Scientist: The target is a DUF4397 domain-containing protein from Sphingobacterium hungaricum, possibly just one domain. The site spans several strands and neighbouring loops, and the binder is a nanobody, numbered sequentially.

Target: MINGYVEEPGVIYRVHQNGYNDPLFRLNYKSYLKNTLLYAGSRQLSIYSGVNNAKIVDTVYTFKDSTSYSGFVYGLPGDAKFIVSEDKSIADLGDNAGLRFFHLADGVDDVNITIGNETSPVFTRTEQQDSTNIATNQVFVAKASGSTTIVAKNAAGTEIARRENYDLKPGRYYSIILIGDATSTELPLYIGLIEY

Starting binder: QVQLVESGGGVVQAGGSLRLSCAASGSTSSIVARAWYRQAPGNVRRLVAAIMVETGFANYEDSVRGRFTISRDNAENTVSLQMNSLKPEDTAIYYCNVAEIVPFGAHAGPSWGQGTQVTVSS

Folding the sequences together gives this model.
């Protein structure tokens, strides 16, 4: 469970009838809960504001047996959004890192991600992520491991966020996310990394 | 980073007992739950039991309820699985696991221990 929702006290996450995940995981902004138990089948997912305990997400998702998933909460206060990805490994990743990108930010549509010294974008997006193209965007791609720089640019080619000197571990998988609000100085754009 | 080491596996006759242990070391303050999984030959890894670190609330797979007991020792950063009335169907590699709260960008080491073999003879 990945918290990109821009409410500072965080959220309370619950998967109903799902063992030890019920009900008490608080997640601060820019943190994630790793290795949550998931039972196969249709499960109700509830996410609550850490400020006032209001339900900000209430949805049903059908989990397949033998499949790993990631849930992402994001958006602005009063407009929370939620997606679920499937987390499938790459055959023969070797000493590379597996990378994928989700555009979860507000206030910007086009986002291009460059990695290391590459001059062409590794990932391109034309809008904030929703459920309509998750099957394509959830797929990991192999990239060289080691220390790298990740840069997000808008349609004009202007840098809007950067993460320098991030150490991609060999054989590990990462979700790169862009979160925050391009129009806010309090909640600036931020590149998050989730290591699997 | 958290490192996990399982121990206590072995060969036992049906009706026997074993106690598994899992030690966690490193940055253990991130751990919110601890669990045992098992993987029988040709099958996927499945949950056996889990325990919340703070509350001690435990949950069990139905096939082991009443026979297995999960417990934690927060001072020692260990979780144990007492397995009683063992059946041949309990034969599997048993893995220790943790659920962690991790800040973005942090490296959260491997989530699994190396596994410990339990073999129950009929």
């Amino acid at each position: 469970m990945i918290n990109g929702y821009v409410e500072e006290p965080g959220v309370i996450y619950r998967v109903h009838q799902n063992g030890y995940n019920d009900p008490l995981f608080r997640l601060n902004y820019k943190s994630y809960l790793k290795n949550t138990l998931l039972y196969a089948g249709s499960r109700q997912l509830s996410i609550y504001s850490g400020v006032n305990n209001a339900k900000i997400v209430d949805t049903v998702y059908t989990f397949k047996d033998s499949t790993s998933y990631s849930g992402f909460v994001y958006g602005l206060p009063g407009d929370a959004k939620f997606i679920v990805s499937e987390d499938k490994s790459i055959a023969d990743l070797g000493d590379n890192a597996g990378l994928r990108f989700f555009h979860l930010a507000d206030g910007v549509d086009d986002v291009n991600i460059t990695i290391g010294n590459e001059t062409s974008p590794v990932f391109t997006r034309t809008e904030q992520q929703d459920s309509t193209n998750i099957a394509t965007n959830q797929v990991f791609v192999a990239k060289a491991s080691g220390s790298t720089t990740i840069v997000a640019k808008n349609a004009a080619g202007t840098e809007i966020a950067r993460r320098e000197n991030y150490d991609l571990k060999p054989g590990r998988y990462y979700s790169i996310i862009l979160i925050g609000d391009a129009t806010s100085t309090e909640l600036p754009l931020y590149i998050g990394l989730i290591e699997y | 980073q958290v490192q996990l080491v399982e121990s206590g596996g072995g060969v036992v006759q049906a009706g026997g007992s074993l106690r598994l242990s899992c030690a966690a070391s490193g940055s253990t303050s991130s751990i919110v739950a601890r669990a045992w999984y098992r993987q029988a030959p040709g099958n996927v890894r499945r949950l056996v039991a889990a325990i919340m670190v703070e509350t001690g609330f435990a949950n069990y797979e139905d096939s082991v309820r009443g026979r297995f007991t999960i417990s934690r020792d927060n001072a020692e950063n260990t979780v144990s699985l007492q397995m009683n009335s063992l059946k041949p169907e309990d034969t599997a590699i048993y893995y220790c696991n943790v659920a962690e709260i991790v800040p973005f960008g942090a490296h959260a080491g491997p989530s699994w221990g190396q596994g410990t073999q339990v073999t129950v003879s009929s």

Colleague: However plausible they sound, all these structures and binding effects are computed, not measured. We compare each mutant with the reference, the best design so far.

Scientist: Binder Ala50, in CDR2, has no steady contact. Would changing it to Gly tighten or loosen the predicted grip?

Colleague: Neither, likely. Gly only grazes target Tyr20, so the lost methyl seems dispensable.

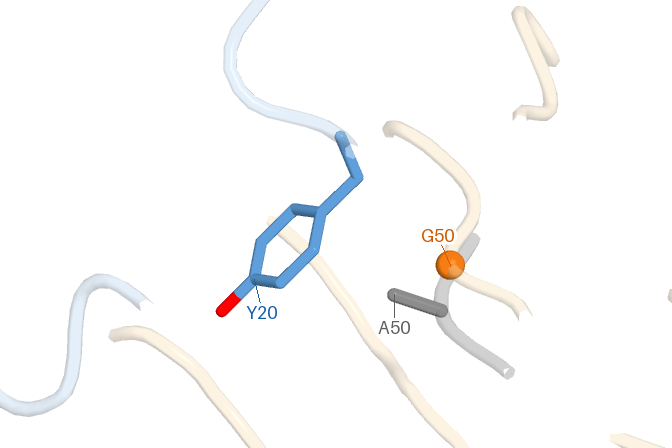
Ala50 to Gly near target Tyr20, with old side chains gray, new ones orange and target residues blue. In every panel, a dashed line is a polar contact in that particular model; some don't hold up in repeat predictions, and the text doesn't count them.

Scientist: In CDR3, Val98's backbone hydrogen-bonds to target Asn35. If the binder carried Val98 to Ile, would predicted binding get stronger?

Colleague: No, it would stay about the same. Ile brushes target Lys34, and the lost bond apparently matters little.

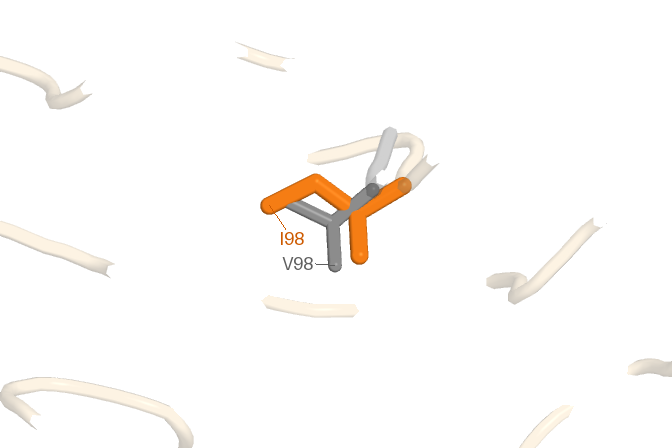
Val98 to Ile, with no target residue close enough to draw.

Scientist: Take Ala33 to Asn in CDR1, Ala50 to Leu, and CDR3's Gly105 to Ile and Ala108 to Leu. The first two lack steady contacts. Gly105 bonds to target Tyr166 and Leu193, and Ala108 meets Lys34 and Glu195. Is predicted binding preserved?

Colleague: No, it's reduced. All four gain packing, but binder Gly109 loses its bond to target Lys34. Added bulk may shift the loop.

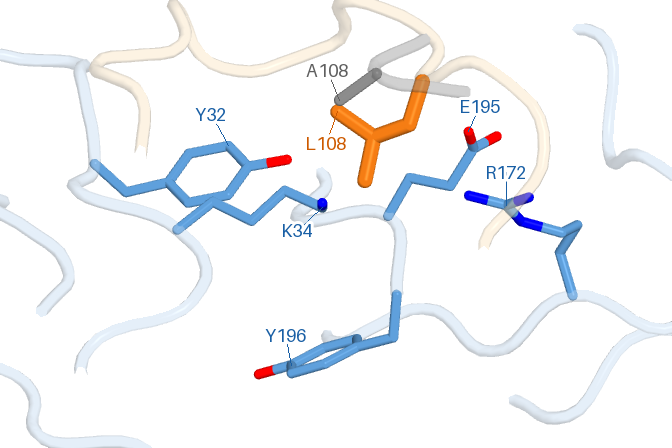
Ala108 to Leu near target Lys34, Arg172 and Glu195.

Scientist: In CDR3, Val102 lies against target Tyr32, while Phe104 sits among Tyr32, Ile177, Ile179, Tyr190 and Ile194. Would Val102 to Phe with Phe104 to Leu tighten or loosen the modelled grip?

Colleague: Tighten it, and this becomes the reference. Phe102 also reaches target Lys34, while Leu104 keeps much of the hydrophobic pocket. Backbone bonds to target Tyr32 and Lys30 persist. The wider reach may help, though the changes come together.

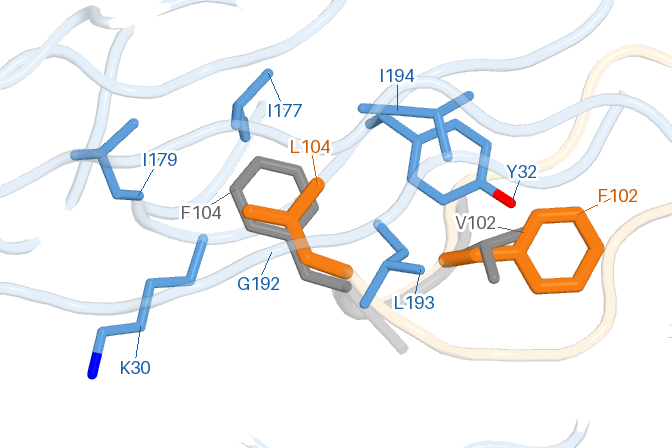
Phe104 to Leu and Val102 to Phe near target Lys30, Tyr32, Ile177 and Ile194.

Scientist: Val98 now skims target Lys34 and Asn35, and Leu104 occupies that pocket. With Val98 to Glu and Leu104 to Ile, would predicted binding strengthen?

Colleague: No, it would weaken sharply, with no reliable binding arrangement. The new charge or the branching near the backbone could be responsible.

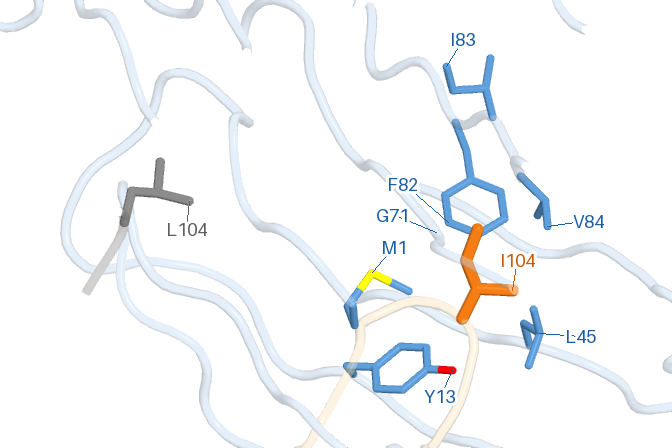
Leu104 to Ile, overlaid on the earlier design's pose, with target Tyr13, Phe82 and Ile83.

Scientist: In CDR2, Met52 rests on target Pro23 and Phe25, and Ala58 grazes Asn21. Is predicted binding preserved with Met52 to Glu, Ala58 to Thr, and the reversions Phe102 to Val and Leu104 to Phe?

Colleague: No, it's reduced. Phe104 regains its wider contacts, but Val102 loses target Lys34 and Glu52 leaves Phe25, plausibly because charge suits that ring poorly.

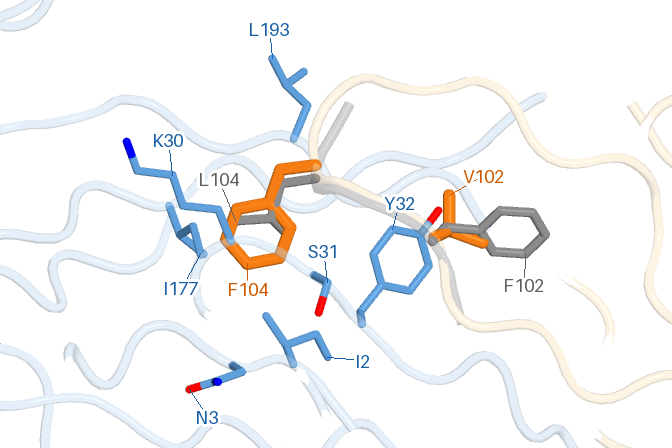
Leu104 to Phe and Phe102 to Val near target Lys30, Tyr32 and Ile177.

Scientist: Would changing the pocket residue alone, Leu104 to Glu, tighten or loosen the predicted grip?

Colleague: Neither, likely. Glu gives up packing on target Tyr32, Ile177 and Ile194, but forms a salt bridge with Arg163 and hydrogen bonds to Tyr190 and Leu193's backbone. These polar partners probably compensate.

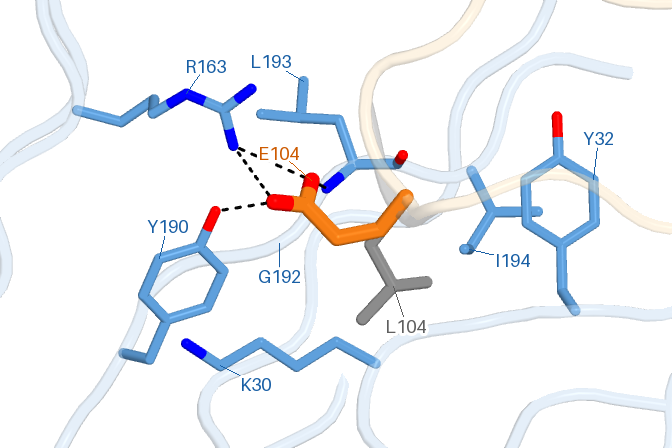
Leu104 to Glu near target Arg163, Tyr190 and Leu193.

Scientist: Met52 covers target Phe25. In CDR3, Glu100's backbone pairs with target Lys34, and Phe102 and Ala106 bond to Tyr32. Would Met52 to Trp, Glu100 to Ile, Phe102 to Trp and Ala106 to Trp strengthen predicted binding?

Colleague: No, it would fall steeply, and no dependable complex emerges. So many large rings may crowd the interface.

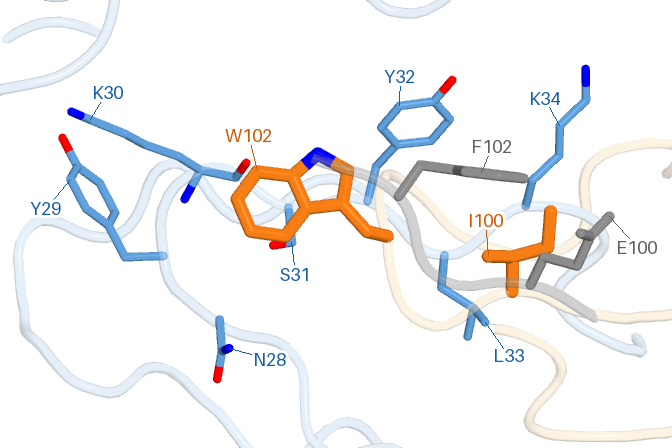
Phe102 to Trp and Glu100 to Ile, overlaid on the earlier design's pose, near target Tyr32 and Lys34.

Scientist: Glu100 holds target Lys34 only through backbone. Is predicted binding preserved with Glu100 to Gln?

Colleague: Preserved and improved, so Gln100 joins the reference. The pairing stays, and binder Asn59, His107 and Gly109 gain hydrogen bonds to target Tyr39, Asp167 and Arg172, respectively. Removing the charge may help, though the local contacts don't show why.

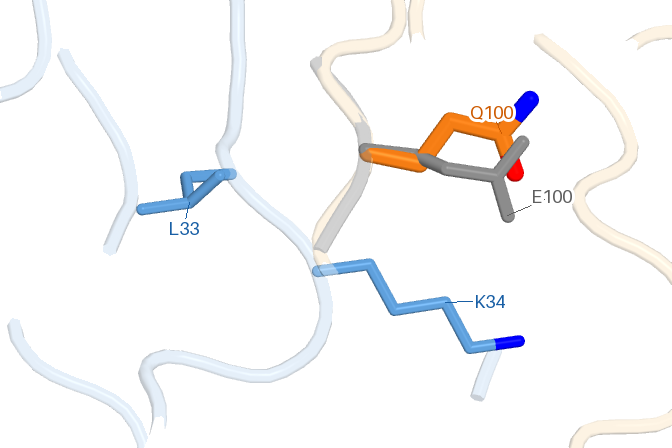
Glu100 to Gln beside target Leu33 and Lys34.

Scientist: Ala33 skims target Phe25, Ala58 skims Asn21, and CDR3's Pro103 skims Lys30 through Tyr32. His107, also in CDR3, lies against target Tyr166, Lys169 and Glu195. Would Ala33 to Ile, Ala58 to Thr, Pro103 to Glu and His107 to Arg tighten or loosen the modelled grip?

Colleague: Tighten it, and all four carry forward. Ile33 nestles against target Tyr20 and Phe25, and binder Ala50 and Met52 also reach Tyr20. The other new residues make only light contact. Better coverage of those rings is a plausible but unisolated cause.

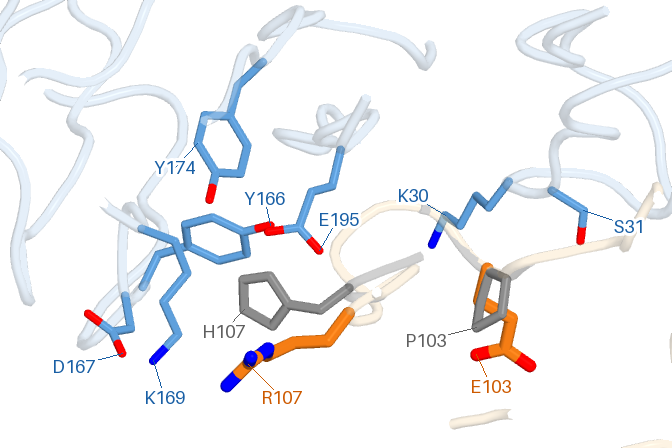
His107 to Arg and Pro103 to Glu near target Lys30, Lys169 and Glu195.

Scientist: Phe102 covers target Tyr32 and Lys34. If the binder carried Phe102 to Ala, would predicted binding get stronger?

Colleague: No, it would weaken instead. Ala keeps target Tyr32 but loses Lys34, and binder Ile101 slips off target Leu33. The ring probably steadies this stretch.

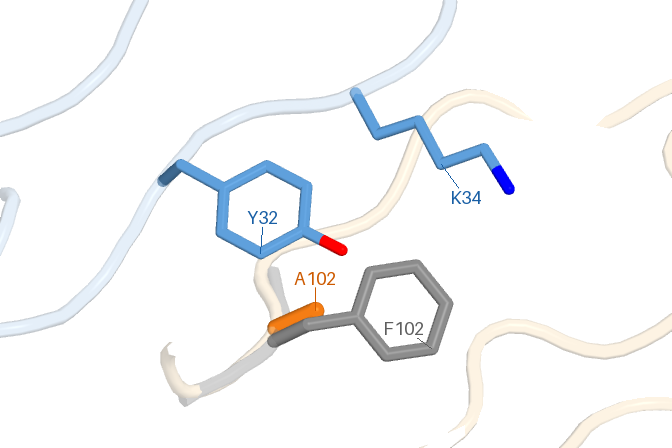
Phe102 to Ala beside target Tyr32 and Lys34.

Scientist: CDR2's Asn59 bonds to target Tyr20 and Tyr39. In CDR3, Ala99 touches target Thr36, Phe102 covers Tyr32 and Lys34, and Gly109 bonds to Glu195. Is predicted binding preserved with Asn59 to Asp, Ala99 to Leu, Phe102 to Leu and Gly109 to Ala?

Colleague: No, it's greatly reduced. Leu99 gains contacts and Leu102 keeps its partners, but Asp59 loses target Tyr39 and Ala109 swaps Glu195 for Lys34. Binder Met52 and Phe57 leave target Tyr20, suggesting a disturbed fit.

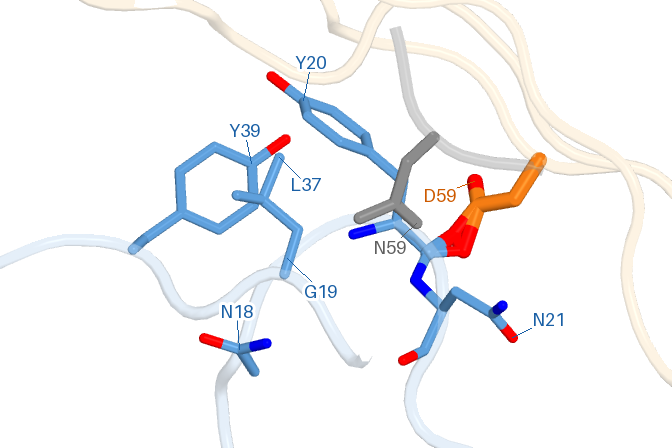
Asn59 to Asp near target Tyr20, Asn21 and Tyr39.

Scientist: CDR3's Ser111 hydrogen-bonds to target Asn35. Would Ser111 to Thr tighten or loosen the predicted grip?

Colleague: Neither, likely. Thr loses that bond, while binder Arg107 gains one to target Tyr166, perhaps offsetting it.

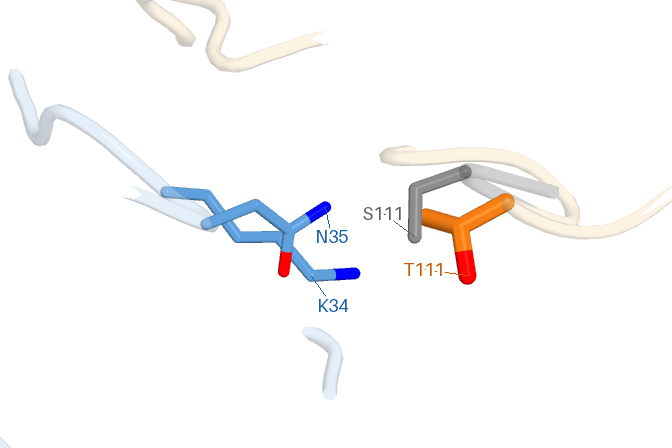
Ser111 to Thr near target Lys34 and Asn35.

Scientist: Asn59 holds target Tyr20 and Tyr39. In CDR3, Ile101 rests on target Leu27 and Leu33, Glu103 skims Lys30, and Ala108 meets Lys34 and Glu195. Would Asn59 to Arg, Ile101 to Phe, Glu103 to Asp and Ala108 to Arg strengthen predicted binding?

Colleague: No, it would weaken greatly. Phe101 adds target Arg26, but Arg59 loses the bond to Tyr20's backbone, and Arg108 loses its packing. The long arginines may fit poorly.

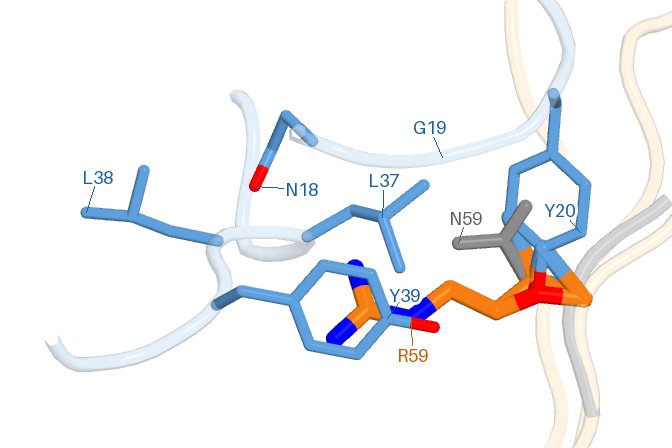
Asn59 to Arg near target Tyr20, Leu37 and Tyr39.

Scientist: CDR2's Ile51 grazes target Tyr20, Leu104 fills the pocket, and Gly105 and Gly109 bond to target Leu193 and Glu195. Is predicted binding preserved with Ile51 to Val, Leu104 to Val, Gly105 to Met and Gly109 to Ala?

Colleague: No, it's much reduced. Val104 loses most pocket contacts. Met105 gains packing on target Arg163 and Tyr166, but both glycines' backbone bonds vanish. An underfilled pocket and a stiffer loop could each contribute.

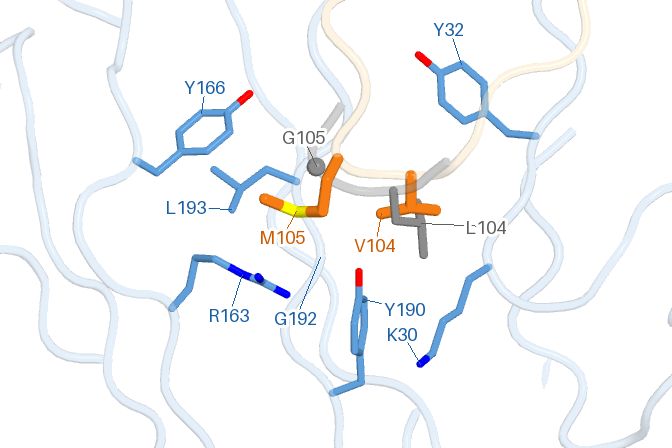
Leu104 to Val and Gly105 to Met near target Arg163, Tyr190 and Leu193.

Scientist: Ala99 sits against target Thr36, and Leu104 in the pocket. Would Ala99 to Asp with Leu104 to Glu tighten or loosen the modelled grip?

Colleague: Loosen it severely, leaving no trustworthy placement. Glu104 is tolerated in an earlier reference, so suspicion falls on Asp99, perhaps an unpartnered buried charge, or on the combination.

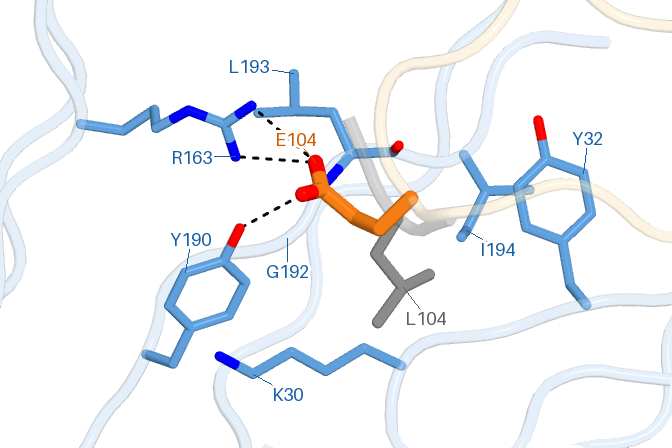
Leu104 to Glu near target Lys30, Arg163 and Tyr190.

Scientist: Ile101 spans target Leu27 and Leu33. If the binder carried Ile101 to Ser, would predicted binding get stronger?

Colleague: No, it would weaken instead. Ser keeps only target Leu33, probably being too short and polar to cover both leucines.

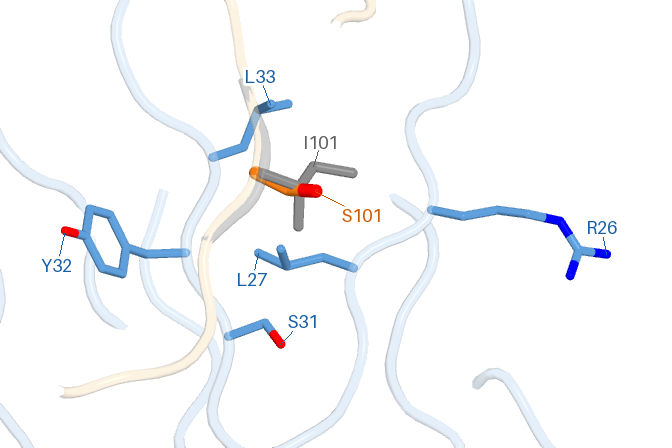
Ile101 to Ser near target Leu27 and Leu33.

Scientist: Which design comes out best?

Colleague: The reference with Ile33, Thr58, Gln100, Phe102, Glu103, Leu104 and Arg107. It is predicted to bind far better than the start, with a confidently modelled interface.

Final binder: QVQLVESGGGVVQAGGSLRLSCAASGSTSSIVIRAWYRQAPGNVRRLVAAIMVETGFTNYEDSVRGRFTISRDNAENTVSLQMNSLKPEDTAIYYCNVAQIFELGARAGPSWGQGTQVTVSS

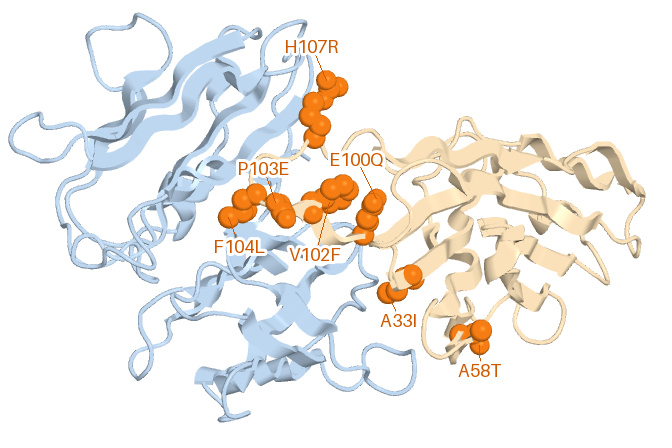
The final complex, target pale blue and binder pale orange, with side chains that differ from the start as orange spheres.

Scientist: So what does this target want?

Colleague: The predictions favor a CDR3 whose backbone pairs with target Lys30, Tyr32, Lys34 and Leu193. On the binder, they favor Gln over Glu at 100, hydrophobic Ile101 across the target's leucines, and Phe102 over its Tyr32 and Lys34. Position 104 suits Leu, though Glu can substitute, apparently by finding polar partners.

The best design also covers target Tyr20 and Phe25 with binder Ile33 and Met52, bonds Asn59 to target Tyr39, and retains a salt bridge from framework Arg46 to target Asp65.

Avoid shrinking binder positions 101 and 102. More tentatively, since these changes come in groups, avoid acids at 52, 98 and 99, Val or Ile at 104, replacing Asn59, and enlarging Gly105, Ala108 or Gly109. Extra contacts alone don't ensure better predicted binding.